Biochemist: The target is an OmpH family outer membrane protein from Quatrionicoccus australiensis.

Target sequence: MTVNHAAFPNPPQDISPAMQQSTPRTLALAALVALFSSTAFAEGTKIAFINSERIVREAPASILASKKIEGEFSARQAELQRSANELAEKQTYLAEKKGSLSESMLRSKESEIKDLTISFERRQREFREELQARQIEATSGILEKANEAIQRLAKKENLDMVIQDAVSVSQGVDITDRVLKLMAEE

Starting minibinder sequence: NKLDEARVALFFLMPLMQIFQNQVQQSGDSPDSDSDSEENKDMLQKLKDKLEELKEKIKEAEDEVDDEDDKKRLQFIKSMEEMQQKQLDEYLQ

Here is the predicted structure of the unmutated complex.
């Protein structure tokens, strides 16, 4: 008799508290999966920017190459400068002594100065041309090294595209400093 | 380091001067193209701008350099800038 009302009062319709707590966790996991899927869709393409002029200008290889070229040409430049000074001294001496020299000595000195001037100008032109050619060669080598570093960085970071010209670039897209660091390490 | 900046500015300028000289020689062989003349004017302006940049870097380095070896290196850069300026001035005659 007591069993009727105590045993059969409407049992709680509620599932155990553990089962009801499972429902909020299940909905949170579903929402998390949906948010994760949306985030993954947004990261489809990685584009980076490089400043090629900065790379050539600031690369350790550029600094080293420019110092090496300076060392290779420094002695010849100093010789050209001494020749220019000697020529100027001869011209000044002739101008000061012109009234005391015979006509034949004057013509001899003027011919000597003319010949030295022609020789100096040829040597100066040859020096300039050789230096320019050497620097063009070194610049090409630096650009090849930069391209190799860019390719390695792009592969390592899964970059889809690296561009050199842009109207506007955010700081996070610009990899120039990282390329320079990679070139310094290798 | 202002000396390194000046050295690299010279290094960047000299290939441009070579390209300009080649274009001028090509124009002399084919003298009457308006397109070639306009490209020569554009390149000339780029060279003038780069020469001015180099001069500014040299002045900045002069204020900073106090080591005797670095003064010699800076003098080399100044001598090369003077040669490039003279070459450009000869073209403009």
């Amino acid at each position: 008799m007591t069993v009727n009302h105590a045993a059969f009062p409407n049992p709680p319709q509620d599932i155990s508290p553990a089962m009801q707590q499972s429902t909020p966790r299940t909905l949170a996991l579903a929402a998390l999966v949906a948010l994760f899927s949306s985030t993954a869709f947004a990261e489809g393409t990685k584009i980076a920017f490089i400043n090629s002029e900065r790379i050539v200008r600031e690369a350790p290889a550029s600094i080293l190459a420019s110092k090496k070229i300076e060392g290779e040409f420094s002695a010849r430049q100093a010789e050209l400068q001494r020749s220019a000074n000697e020529l100027a001294e001869k011209q000044t001496y002739l101008a000061e002594k012109k009234g005391s020299l015979s006509e034949s000595m004057l013509r001899s000195k003027e011919s000597e100065i003319k010949d030295l001037t022609i020789s100096f100008e040829r040597r100066q032109r040859e020096f300039r041309e050789e230096l320019q050619a050497r620097q063009i060669e070194a610049t090409s080598g630096i650009l090849e090294k930069a391209n190799e570093a860019i390719q390695r960085l792009a592969k390592k970071e899964n970059l889809d595209m690296v561009i050199q010209d842009a109207v506007s670039v955010s700081q996070g897209v610009d990899i120039t400093d990282r390329v320079l660091k990679l070139m310094a390490e290798e | 380091n202002k000396l390194d900046e000046a050295r690299v500015a010279l290094f960047f300028l000299m290939p441009l001067m070579q390209i300009f000289q080649n274009q001028v020689q090509q124009s002399g062989d084919s003298p009457d193209s308006d397109s070639d003349s306009e490209e020569n004017k554009d390149m000339l302006q780029k060279l003038k701008d780069k020469l001015e940049e180099l001069k500014e870097k040299i002045k900045e380095a002069e204020d900073e350099v106090d080591d005797e070896d670095d003064k010699k290196r800076l003098q080399f850069i100044k001598s090369m800038e003077e040669m490039q300026q003279k070459q450009l001035d000869e073209y403009l005659q």

Structural biologist: All the structures and outcomes here are computed predictions, untested by experiment.

Biochemist: The first step is R73Y, in binder helix 3, where the arginine rests against target E70. Would the variant bind better or worse?

Structural biologist: Neither; it is predicted to roughly match the starting design, which remains the incumbent. The tyrosine cannot be placed reliably, so contacts offer no explanation.

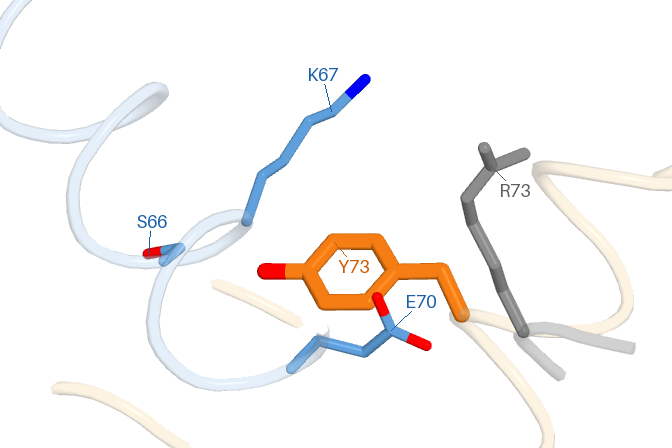
R73Y beside target S66, K67 and E70, with the old side chain gray, the new one orange and target residues blue. The close-ups each come from a single predicted structure, whose polar contacts are dashed; the text goes by what most predictions agree on, which may be fewer bonds.

Biochemist: Is R73H, replacing that same arginine against target E70, likely to harm binding?

Structural biologist: No, it is predicted to help, and it becomes the incumbent. Histidine keeps the contact with E70 and adds a hydrogen bond to it. Its compact ring may position a donor better than arginine or tyrosine can.

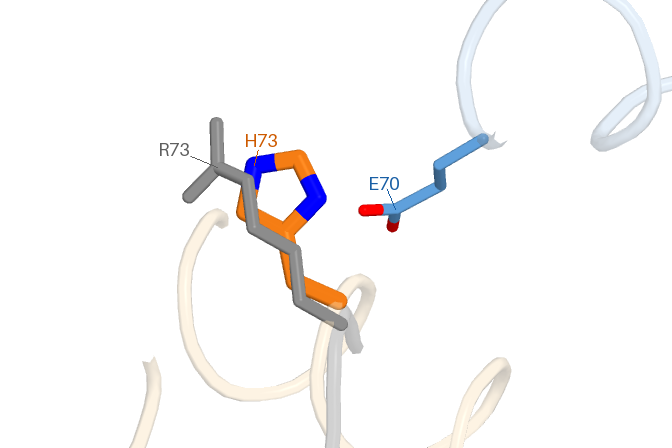
R73H beside target E70.

Biochemist: In binder helix 1, R7 touches target S66 and the like-charged K67, and forms a salt bridge with E70. Is binding up, down or flat after R7K?

Structural biologist: Sharply down in the prediction, with no dependable pose. Lysine preserves the charge, so arginine's reach or its broad, hydrogen-bonding guanidinium group probably matters.

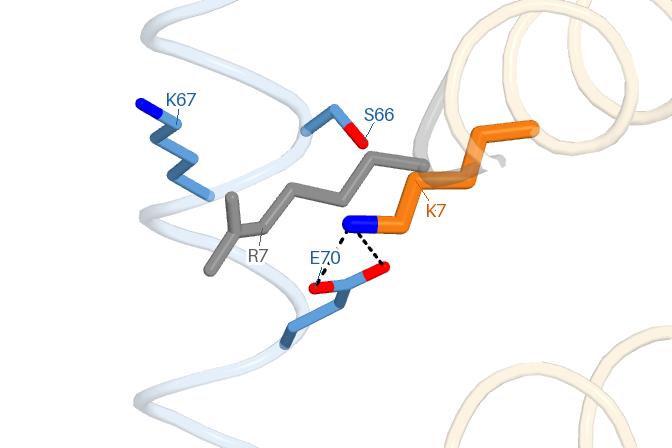
R7K near target S66, K67 and E70.

Biochemist: F12, also in helix 1, lies against target E53 and V56. Does F12K gain or lose affinity?

Structural biologist: It loses predicted affinity, and its placement is uncertain. Although lysine could in principle pair with E53, a charge may be unwelcome beside the target's nonpolar V56 and positive R57.

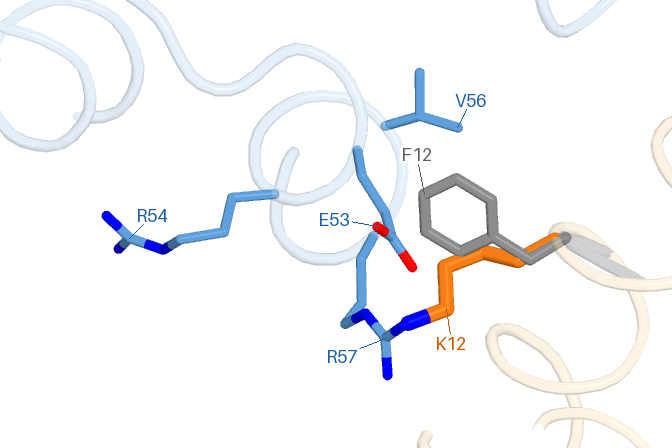
F12K laid onto the earlier pose, near target E53, R54, V56 and R57.

Biochemist: Further along helix 1, Q21 only grazes target R128 and Q132. Would Q21T bind better or worse than the incumbent?

Structural biologist: About the same, by prediction, so glutamine stays. Threonine makes no lasting contact. Elsewhere, binder V8 picks up target I63, while binder Q87 loses its packing against target R128.

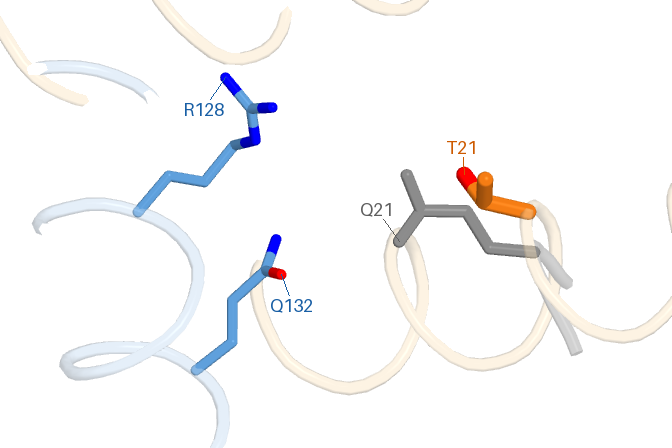
Q21T near target R128 and Q132.

Biochemist: L10 in helix 1 just brushes target Q135. Is L10Y likely to be harmful?

Structural biologist: No, it is predicted to be neutral and is not kept. Tyrosine settles against Q135, but binder M14 loses target L131, so the effects may cancel.

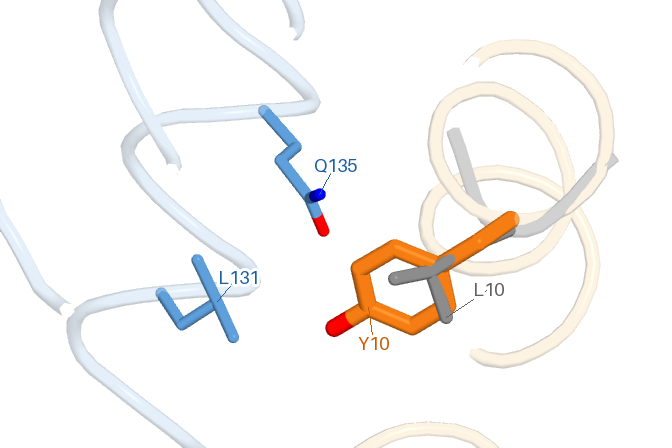
L10Y beside target L131 and Q135.

Biochemist: M17 in helix 1 hardly reaches target Q132. Up, down or flat after M17I?

Structural biologist: Predicted binding is flat, and the incumbent stands. Isoleucine touches Q132 just as lightly, and a new contact between binder V8 and target I63 brings no evident benefit.

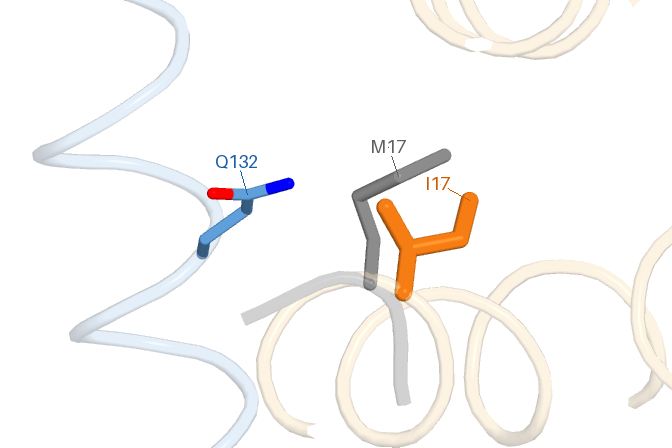
M17I near target Q132.

Biochemist: In helix 3, M83 nestles against target Q124, F127 and R128. Does M83F gain or lose affinity?

Structural biologist: It is expected to lose affinity. Phenylalanine retains only Q124. Binder S79 also loses its packing against target Q77, and binder M80 against target L131, although binder V8 gains target S62 and I63. A rigid ring probably follows this surface less well than flexible methionine.

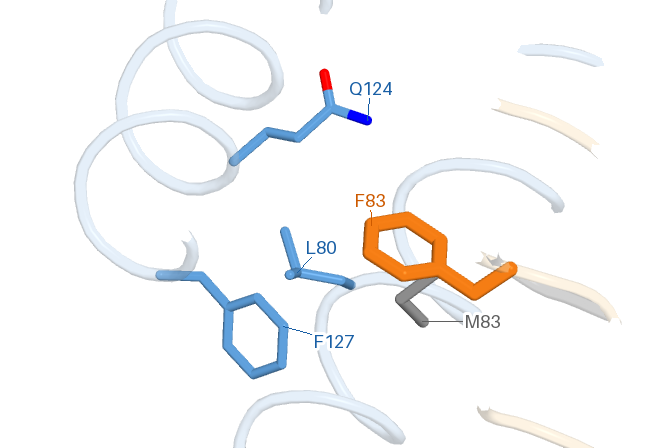
M83F near target L80, Q124 and F127, with the old binder laid onto the new pose.

Biochemist: Back at M17, with its glancing contact to target Q132, would M17L bind better or worse?

Structural biologist: Neither, in the model, so methionine stays. Leucine also only skims Q132, suggesting that this position is too peripheral to distinguish similar nonpolar side chains.

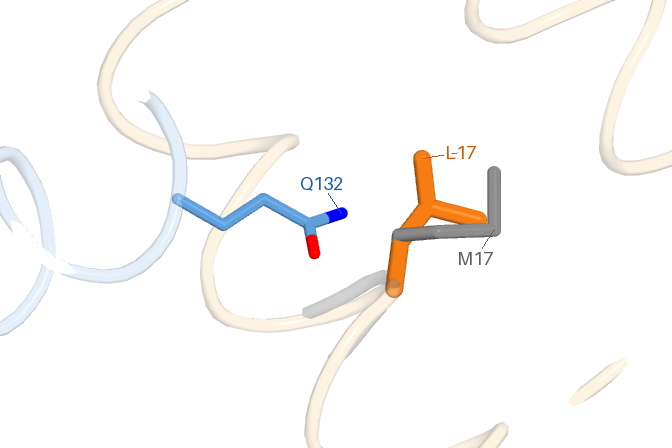
M17L near target Q132, with the old binder laid onto the new pose.

Biochemist: F11 in helix 1 sits among target V56, A65, S66, I69, Q135, A138, T139 and I142. Is F11Y likely to be harmful?

Structural biologist: Yes, harm is predicted. The binder shifts, leaving tyrosine against target T2, S66 and Q135, with a hydrogen bond to Q135. Binder R7 now leans on target E70 and escapes the nearby charge of K67. The largely nonpolar pocket seems unable to accommodate the hydroxyl.

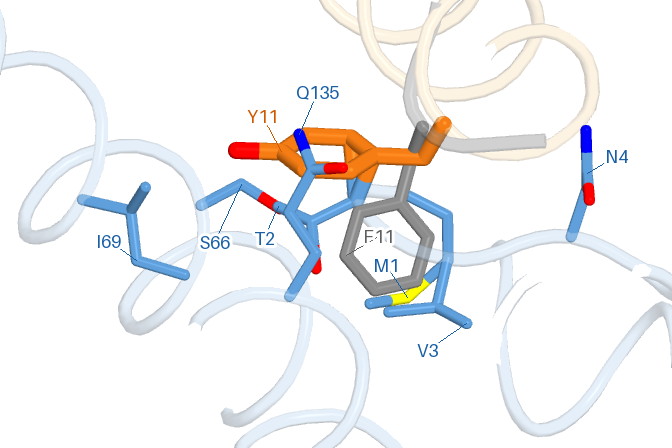
F11Y near target T2, S66, I69 and Q135, with the old binder laid onto the new pose.

Biochemist: F76 in helix 3 lies across target E70, F73, S74 and Q77. Up, down or flat after F76P?

Structural biologist: Far down, the prediction says, and no reliable arrangement emerges. Proline removes the aromatic surface and lacks the backbone hydrogen that a helix uses for bonding, so it probably damages both packing and helix.

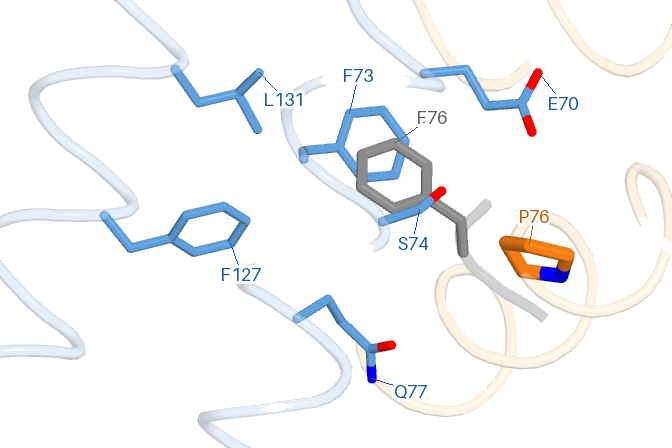
F76P among target E70, F73, S74, Q77, F127 and L131.

Biochemist: Q87 in helix 3 rests against target R128 and hydrogen-bonds to it. Does Q87M gain or lose affinity?

Structural biologist: Neither gain nor loss is predicted, and the incumbent holds. Methionine keeps the packing without the hydrogen bond, which suggests that bond contributes little.

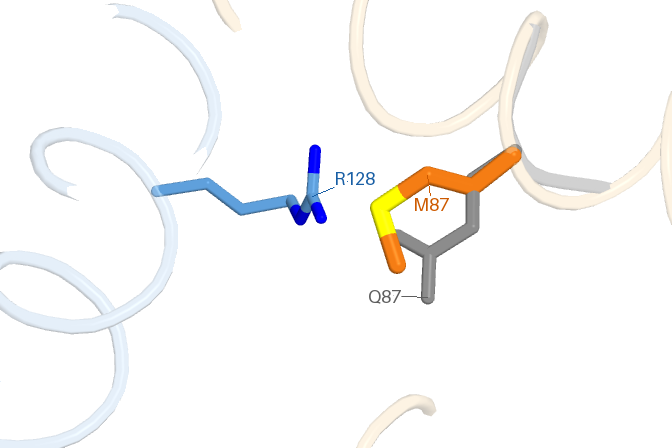
Q87M beside target R128, with the old binder laid onto the new pose.

Biochemist: D4, early in helix 1, touches target I63. Would D4E bind better or worse?

Structural biologist: Computed binding is about the same, so aspartate stays. Glutamate keeps I63 and adds a salt bridge to target K67. Binder V8 gains target I63, binder F12 trades target E53 for S62 and T139, and binder F11 loses T139, all without a net advantage.

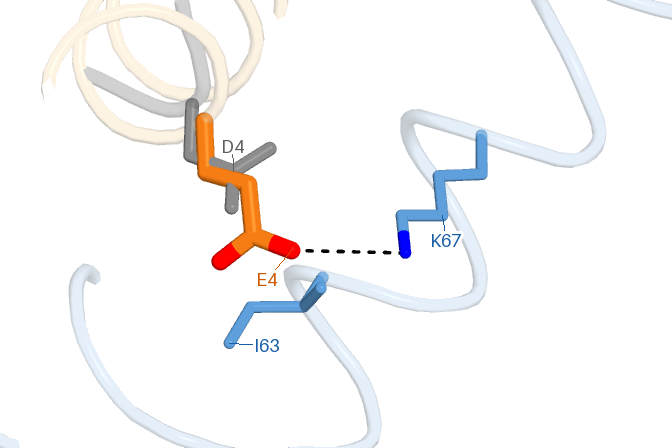
D4E beside target I63 and K67.

Biochemist: Is D4A, trimming that aspartate beside target I63, likely to be harmful?

Structural biologist: Yes, it is predicted to be very harmful, with no trustworthy pose. Since either acid serves, negative charge near target K67 may matter, or alanine may simply be too short.

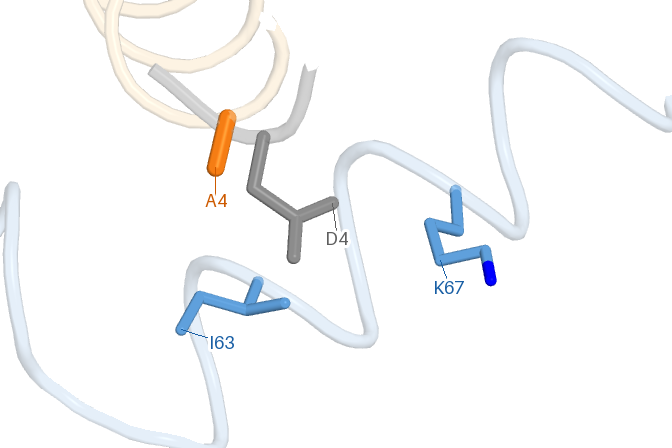
D4A beside target I63 and K67.

Biochemist: Returning to binder Q21, at the fringe of target R128 and Q132, is binding up, down or flat after Q21M?

Structural biologist: Flat in the model, so the change is dropped. Like threonine, methionine finds no stable partner, which may explain the indifference. Binder V8 gains target I63, and binder F12 exchanges target E53 for S62 and T139.

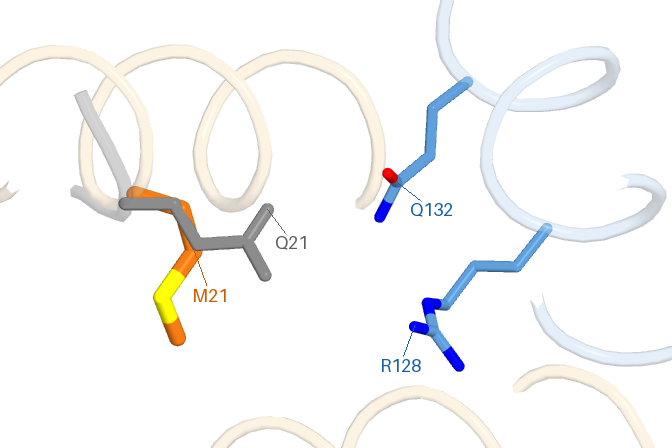
Q21M near target R128 and Q132.

Biochemist: Binder F76 covers target E70, F73, S74 and Q77. Does F76W gain or lose affinity?

Structural biologist: It gains a great deal of predicted affinity and joins R73H in the incumbent. Tryptophan keeps those partners and also reaches target F127. Its larger ring system probably fills the site better, outweighing the loss of binder R7's salt bridge to target E70 and binder M80's contact with target L131.

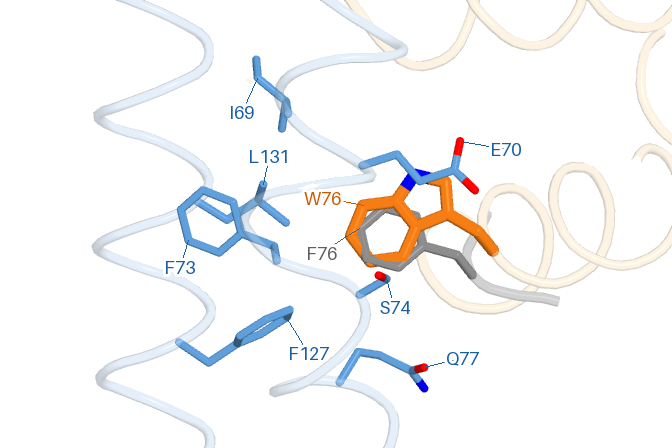
F76W among target I69, E70, F73, S74, Q77, F127 and L131.

Biochemist: In this incumbent, F12 contacts target V56, S62 and T139. Would F12V bind better or worse?

Structural biologist: Better, by prediction, and it is carried forward. Valine sits against target E53 and R57, while binder V8 gains target I63. A small, uncharged side chain may fit along the carbon stretches of those charged residues better than bulky phenylalanine or positive lysine.

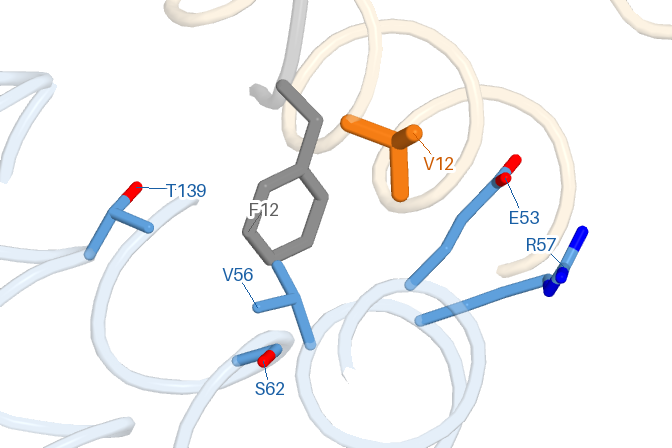
F12V among target E53, V56, R57, S62 and T139.

Biochemist: L16 in helix 1 has no consistent contact with the target. Is L16Y likely to be harmful?

Structural biologist: No, it is expected to be neutral, so leucine stays. Tyrosine hydrogen-bonds to target E53, and binder F11 gains target T139. The new bond may merely replace bonds to water.

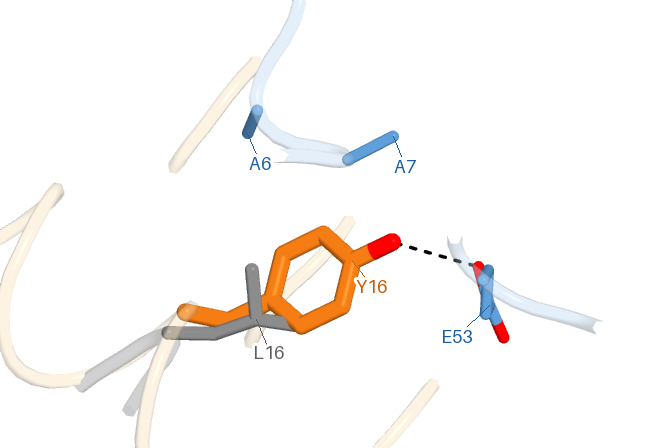
L16Y near target A6, A7 and E53, with the old binder laid onto the new pose.

Biochemist: Which design comes out best overall?

Structural biologist: The F12V/R73H/F76W variant, which is predicted to bind far better than the start and has a confidently modelled interface.

Final sequence: NKLDEARVALFVLMPLMQIFQNQVQQSGDSPDSDSDSEENKDMLQKLKDKLEELKEKIKEAEDEVDDEDDKKHLQWIKSMEEMQQKQLDEYLQ

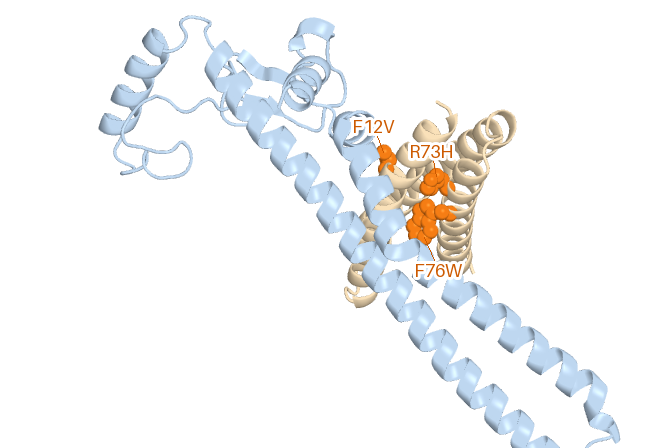
The whole final complex, with the target pale blue, the binder pale orange and the side chains of F12V/R73H/F76W as orange spheres.

Biochemist: So what does this target want from a binder?

Structural biologist: The predictions favor two aromatic anchors: phenylalanine at binder position 11, in the pocket lined by target V56, A65, A138 and I142, and tryptophan at 76, spanning target F73 and F127. Around them, they favor histidine at 73 to hydrogen-bond with target E70, a small nonpolar residue at 12, and flexible methionine at 83 against target F127 and R128. Near target I63 and K67, they prefer an acid at binder position 4 and arginine at 7.

They disfavor alanine at 4, lysine at 7 or 12, tyrosine at 11, proline at 76 and phenylalanine at 83. Binder positions 10, 16, 17, 21 and 87 tolerate the changes tried without benefiting, and an extra hydrogen bond or salt bridge does not by itself ensure better predicted binding.